# Substitutions at the interface between an antibody Fv and an ApaG domain

The target was an ApaG domain from Verrucomicrobiota. Its binding site lay mostly on β-strands, with adjoining loops completing the surface, and the binder was an antibody Fv made up of a VH and a VL domain.

Target sequence: MPLQFEQLPGLSVSVDQVLYLPHLQVPPEKPHPFAYYLSIHNHSDETVTIVGRKWIVTDEGGETLVVEGDGVVGEKPRLEPGQTFSYNSYHVIAEPSIATGTFFGKTSNGKAVYVRVPDFRLELPLV

Starting design: VH: QVQLVQSGAEVKKPGASVKVSCKGSGYTFTDNFMHWVRQAPGQRLEWIGEIYPKTGSAKYNQKFKGRVTLTVDISASTAYMELSSLRSEDTAVYYCARGAIGIFLNTLDIWGQGTLVTVSS VL: DVVMTQSPLSLPVTPGEPASISCRSSQSVLMEGWLNALNWYLQKPGQSPQLLIYGASYRASGVPDRFSGSGSGTDFTLKISRVEAEDVGVYYCMQSYQIPYTFGQGTKVEIK

Residues are numbered sequentially along each chain, not by an antibody convention, and those of the binder are marked VH or VL. The target's strands contributed Asp16, Gln17, Leu19, Ala35, Tyr37 and the stretch from Thr84 to Tyr90, among others, while a loop supplied His23 to Pro27.

Every structure and every effect on binding described here was predicted by computation, not measured. Each design was made from the incumbent, the best variant up to that point, and compared with it.

## CDR-H2 on the strands and CDR-L2 at the loop

The substitution VH K54E reduced predicted binding. In the starting design, VH Lys54 of CDR-H2 lay against target Asp16 and formed a salt bridge with it. With glutamate there, the Fv could not be placed on the target with confidence. The likely cause was that an attractive pair of charges had become a pair of neighbouring carboxylates, which repel each other. The starting design remained the incumbent.

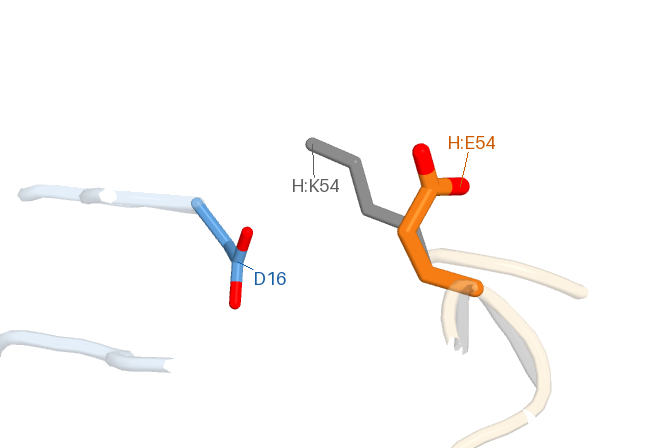
VH K54E beside target Asp16, with the old side chain in gray, the new one in orange and the target's residues in blue, as in all the close-ups. Here and below, any dashes link polar atoms that lie close in one sampled model; the text counts only contacts that most of the models share.

With VH S57V, in the same loop, the Fv was far less likely to bind, by the model. VH Ser57 had made hydrogen bonds to the backbone of target Thr84 and Ser86 while resting against Phe85 and Ser86, whereas the valine design gave no reliable complex. Valine has no polar group to offer an exposed backbone, and its branch close to the main chain may also have crowded the strand. Serine was kept.

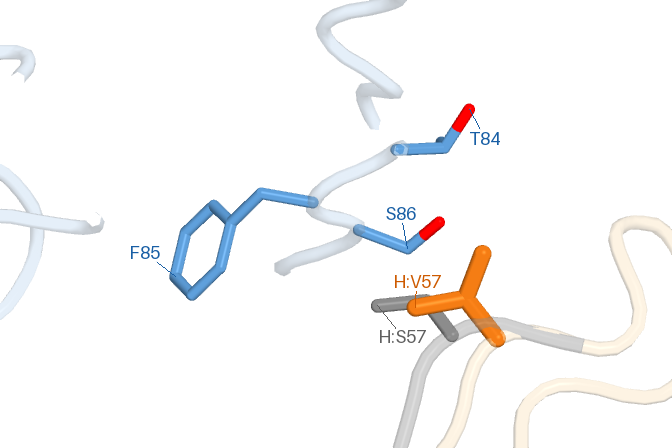
VH S57V against target Thr84, Phe85 and Ser86.

Predicted binding was improved by VL Y58N, in CDR-L2. The tyrosine had leaned on target Leu24 and Gln25 and formed a hydrogen bond to the backbone of Gln25. The asparagine only grazed target His23 and Gln25, so the contacts did not explain the gain. One possibility is that the large ring constrained how the rest of VL settled against this loop. The design became the incumbent, and VL Y58N was carried forward.

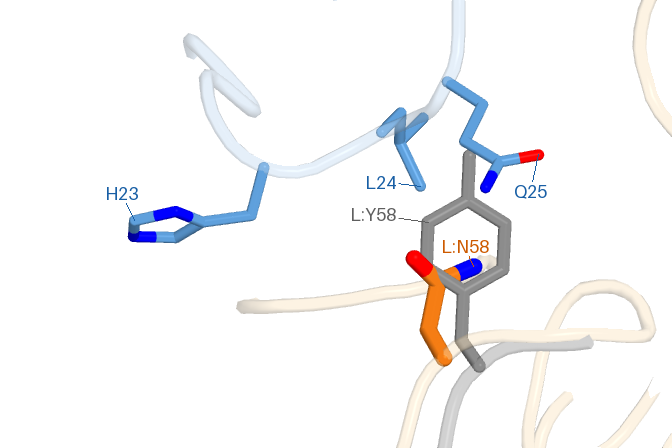
VL Y58N next to target His23, Leu24 and Gln25.

## The VH loops around target Tyr37 and Gln17

In CDR-H1, VH F33H greatly reduced predicted binding. The incumbent's VH Phe33 sat against target Tyr37 and Ser86, but no dependable arrangement of the complex emerged with histidine. Although histidine retains a flat ring, it is smaller and more polar, and its nitrogens need hydrogen-bond partners when buried. This patch therefore appeared to favor a nonpolar ring, and the phenylalanine stayed.

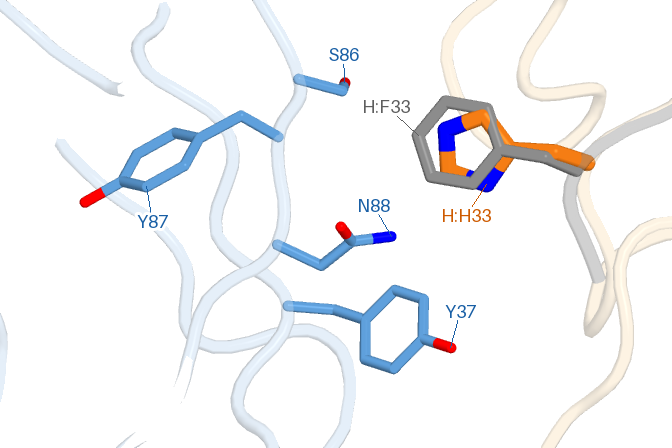
VH F33H with target Tyr37, Ser86, Tyr87 and Asn88.

The design carrying VH Y52N was much less likely to bind, according to the model. VH Tyr52 of CDR-H2 had spanned target Asp16, Tyr37 and Ser86 and formed a hydrogen bond with Gln17. After the substitution, the position of the Fv was uncertain. Asparagine can form hydrogen bonds, but it probably lacked the reach and the broad face needed to engage these separate parts of the target together. The incumbent was retained.

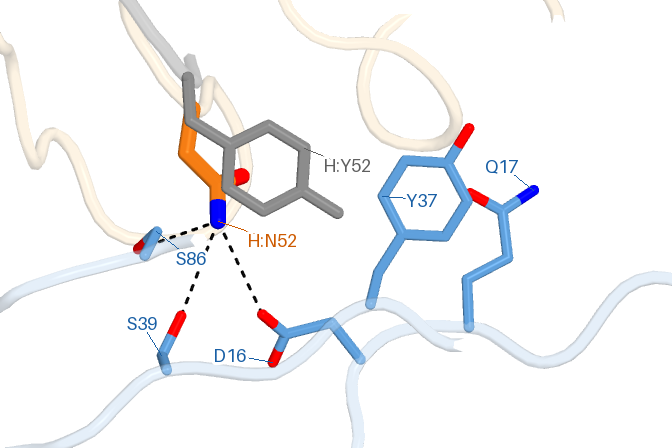
VH Y52N among target Asp16, Gln17, Tyr37, Ser39 and Ser86.

VH L105W, in CDR-H3, brought a large reduction in predicted binding. The leucine had nestled among target Ala35, Tyr37, Asn88, Ser89 and Tyr90, with its own backbone hydrogen-bonded to Tyr90. The tryptophan design yielded no trustworthy structure of the complex. Because tryptophan is also largely hydrophobic, the problem was more plausibly one of shape, a rigid double ring being too large for the space. The substitution was discarded.

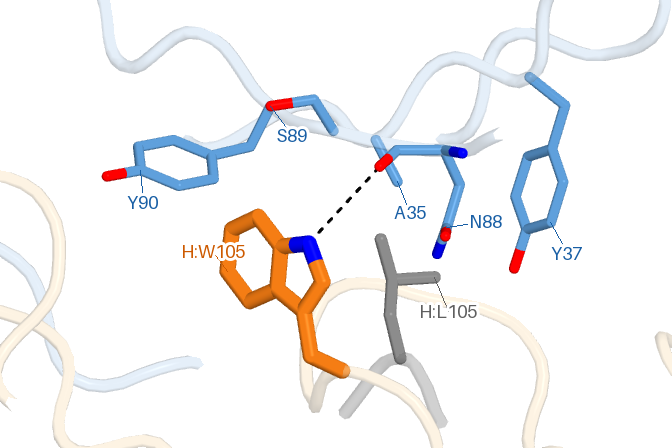
VH L105W with target Ala35, Tyr37 and Asn88 to Tyr90.

Predicted binding was sharply reduced by VH Y52S. Serine removed the ring that had covered target Asp16, Tyr37 and Ser86, and the model again settled on no clear placement. Serine does keep a hydroxyl, but probably too near the backbone to reach target Gln17 as the tyrosine had. Together with the asparagine design, this suggested that a short polar side chain could not stand in for VH Tyr52, which was kept.

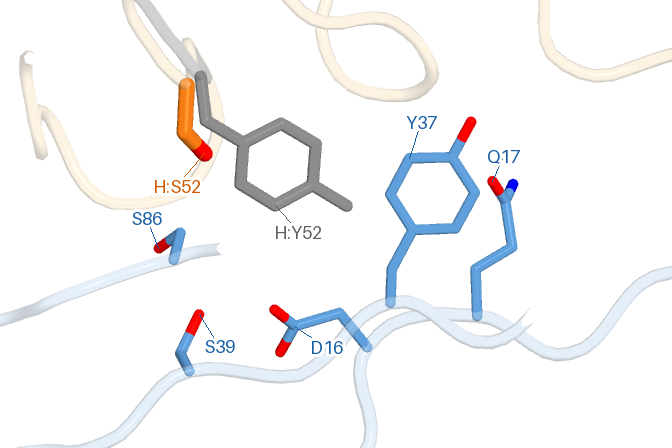
VH Y52S among target Asp16, Gln17, Tyr37, Ser39 and Ser86.

VH D31S, in CDR-H1, made the Fv more likely to bind, by the model. The aspartate had lain against target Gln17 and bonded to it through the binder's backbone. Serine gave up the packing but preserved that hydrogen bond, and elsewhere VL Ile99 of CDR-L3 came into contact with target Glu75. The benefit may have come from this distant adjustment, or from removing a charge that had no salt-bridge partner on the target. The new incumbent carried VL Y58N + VH D31S.

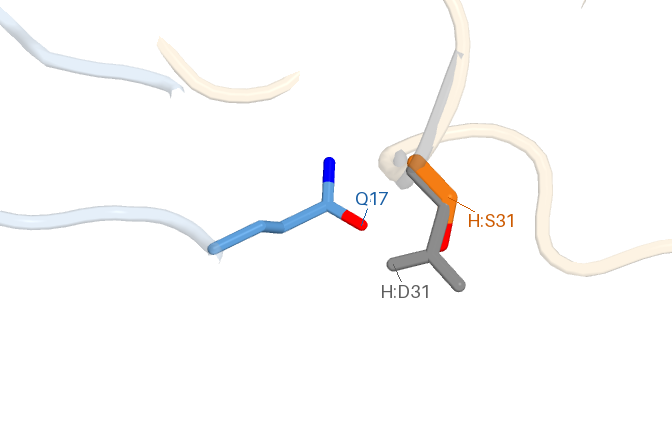
VH D31S beside target Gln17.

## CDR-H3 and CDR-L1 around target Tyr90

With VH L105K, predicted binding was greatly reduced. Leucine's contacts with target Ala35, Tyr37 and Asn88 to Tyr90 gave way to a complex too uncertain to interpret. Lysine has a long aliphatic stem, but it ends in a charge, and none of those target residues is acidic. Burying that charge without a counterpart was presumably costly, and the incumbent stood.

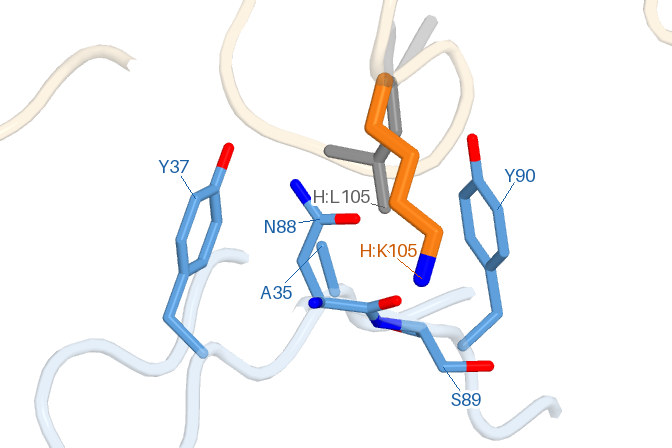
VH L105K, laid onto the earlier design's pose, with target Ala35, Tyr37 and Asn88 to Tyr90.

At the adjacent CDR-H3 position, VH F104A improved predicted binding. The phenylalanine had rested on target Leu24, whereas alanine made only glancing contact with Leu24 and Tyr90. At the same time, VL Met31 and VL Trp34, both in CDR-L1, gained contact with target Tyr90. A reasonable inference is that the phenyl ring had stood in their way, and that its own contact was worth less than the packing it prevented. The incumbent now carried VL Y58N + VH D31S + VH F104A.

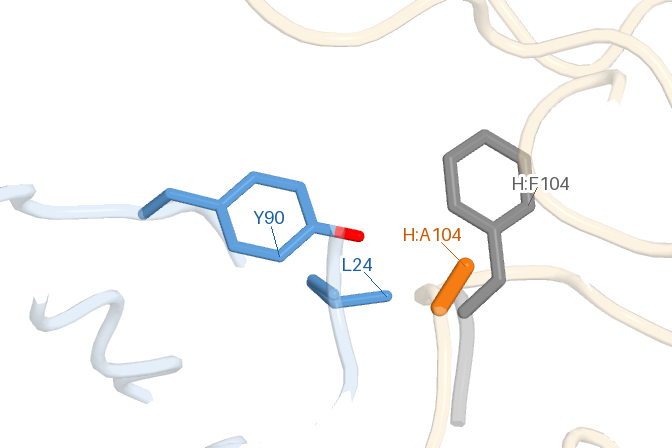
VH F104A near target Leu24 and Tyr90.

The model rated VL W34K, in CDR-L1, far less likely to bind. In the incumbent, VL Trp34 lay across target Leu24, Val26, Pro27, Pro33, Tyr90 and Val92, a largely nonpolar surface where the loop met the strands. The lysine design had no well-defined binding mode. A narrow, flexible, charged side chain would be expected to cover this surface poorly compared with a broad indole ring. Tryptophan was retained.

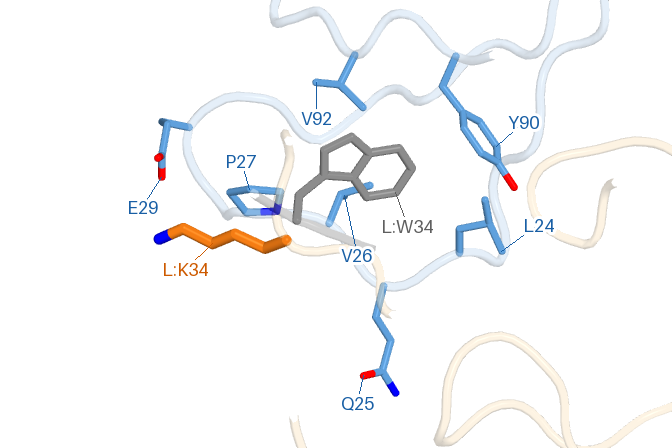
VL W34K, laid onto the earlier design's pose, with target residues including Leu24, Val26, Pro27, Tyr90 and Val92.

One residue further along, VL L35K strongly reduced predicted binding. VL Leu35 had pressed against target Tyr90. With lysine, the Fv adopted a different pose, in which the new side chain merely brushed target Asn88. The leucine's contact had looked modest, but it probably helped to complete a hydrophobic enclosure around Tyr90 that a charged group would disrupt. The incumbent did not change.

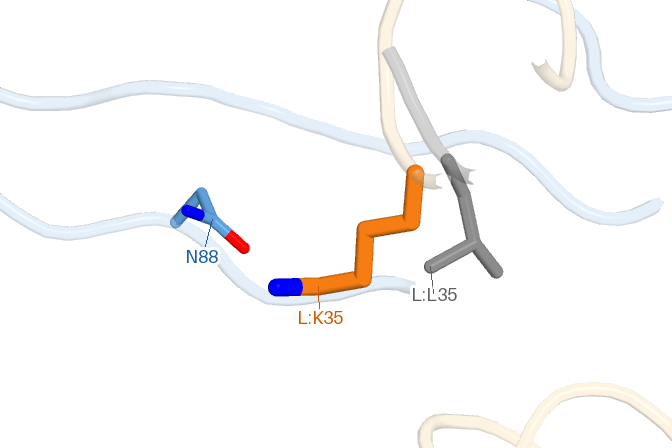
VL L35K near target Asn88, with the old binder laid onto the new pose.

## Along target Thr84 to Tyr90, and beside Leu24

Predicted binding was essentially unchanged by VH S57N, in CDR-H2. Like serine, asparagine formed hydrogen bonds to the backbone of target Thr84 and Ser86 and lay against Phe85 and Ser86, and it added packing against Thr84. Elsewhere, VH Phe33 lost contact with target Tyr87 and VH Tyr52 lost its hydrogen bond to target Gln17, which may have offset any gain. Set beside the valine result, this suggested that the position needed a compact side chain able to bond to the strand's backbone. The substitution was not carried forward.

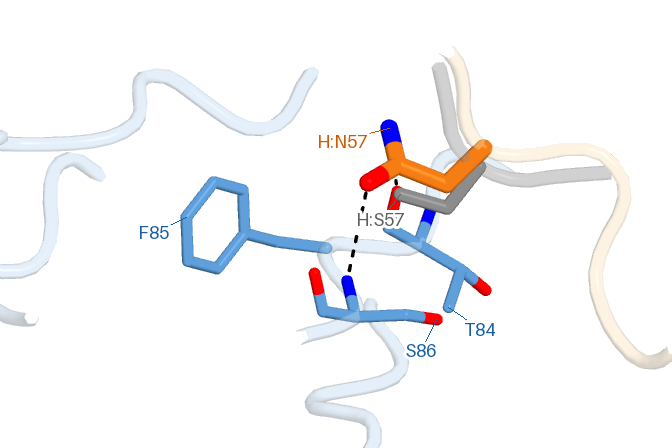
VH S57N against target Thr84, Phe85 and Ser86.

VH L105F, in CDR-H3, left the Fv less likely to bind, by the model. Phenylalanine kept the backbone hydrogen bond to target Tyr90 and the packing along Asn88 to Tyr90, but it lost leucine's contacts with Ala35 and Tyr37. VL Met31 also parted from target Tyr90. The flat ring seemed able to lie along one strand without fitting the recess that the branched leucine had filled. Leucine remained in place.

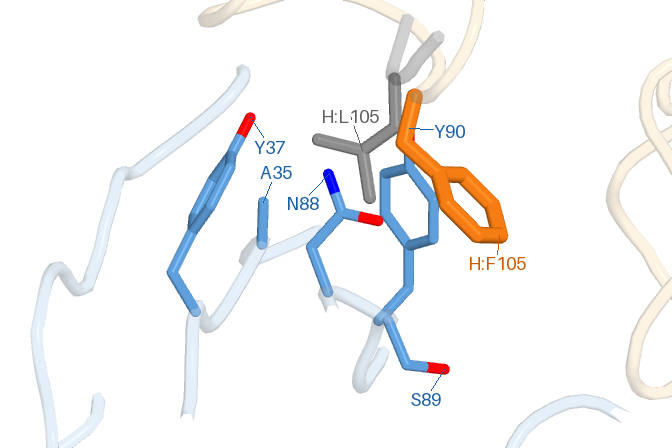
VH L105F with target Ala35, Tyr37 and Asn88 to Tyr90.

At the same position, VH L105Y reduced predicted binding. Tyrosine preserved the backbone hydrogen bond and the contacts with target Asn88 and Tyr90, but not those with Ala35, Tyr37 or Ser89, and VL Met31 again lost touch with target Tyr90. Both single-ring aromatics thus cost less than tryptophan or lysine, yet neither matched leucine. The pattern pointed to a nonpolar site of restricted size and shape, and the incumbent was kept.

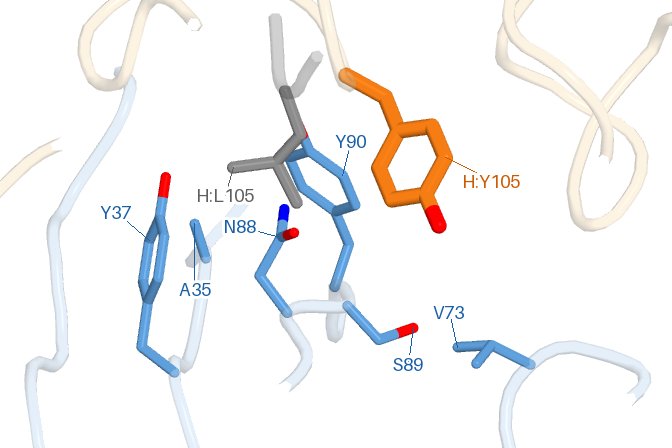
VH L105Y with target Ala35, Tyr37, Val73 and Asn88 to Tyr90.

The framework substitution VL Y54S left predicted binding about the same. The tyrosine had touched target Leu24, while serine made no consistent contact with the target. That packing was apparently dispensable, perhaps because VL Trp34 already covered part of target Leu24. The incumbent kept its tyrosine.

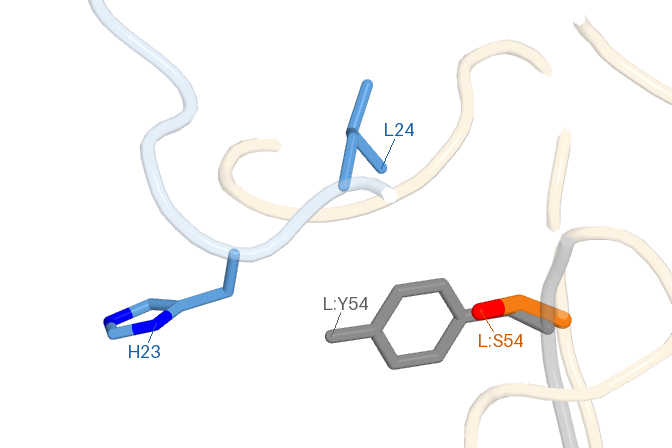
VL Y54S near target His23 and Leu24.

## The interface as a whole

The best design overall carried VL Y58N + VH D31S + VH F104A, and its predicted binding was greatly improved over that of the starting design. Its interface was modelled with confidence and included hydrogen bonds absent at the start, from VL Glu32 to target Ser89 and from VL Ser57 to target Gln25.

Final design: VH: QVQLVQSGAEVKKPGASVKVSCKGSGYTFTSNFMHWVRQAPGQRLEWIGEIYPKTGSAKYNQKFKGRVTLTVDISASTAYMELSSLRSEDTAVYYCARGAIGIALNTLDIWGQGTLVTVSS VL: DVVMTQSPLSLPVTPGEPASISCRSSQSVLMEGWLNALNWYLQKPGQSPQLLIYGASNRASGVPDRFSGSGSGTDFTLKISRVEAEDVGVYYCMQSYQIPYTFGQGTKVEIK

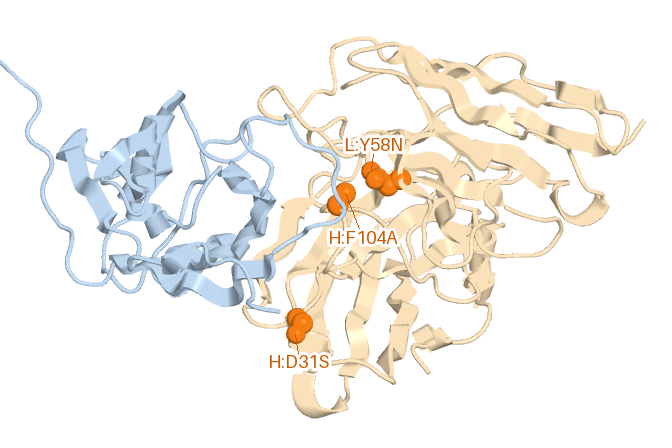
The whole final complex, with the target in pale blue, the binder in pale orange and the side chains changed by VL Y58N + VH D31S + VH F104A as orange spheres.

The predictions favored a binder with well-fitted hydrophobic side chains around target Tyr37 and Tyr90. On the strands, this meant a nonpolar ring at VH 33, the reach and hydrogen bonding of tyrosine at VH 52, and the branched aliphatic shape of leucine at VH 105. Toward the loop, it meant a broad tryptophan at VL 34 with a leucine beside it at VL 35. CDR-H2 supplied polar anchors, with lysine at VH 54 facing target Asp16 and a small hydrogen-bonding residue, serine or asparagine, at VH 57.

Around these positions, the predictions favored smaller, uncharged side chains: serine at VH 31, alanine at VH 104 and asparagine at VL 58, while VL 54 accepted either tyrosine or serine. They argued against a negative charge opposite target Asp16, lysine in the nonpolar cluster around target Tyr90, aromatic bulk at VH 105, valine at VH 57, and smaller, more polar replacements for the rings at VH 33 and VH 52.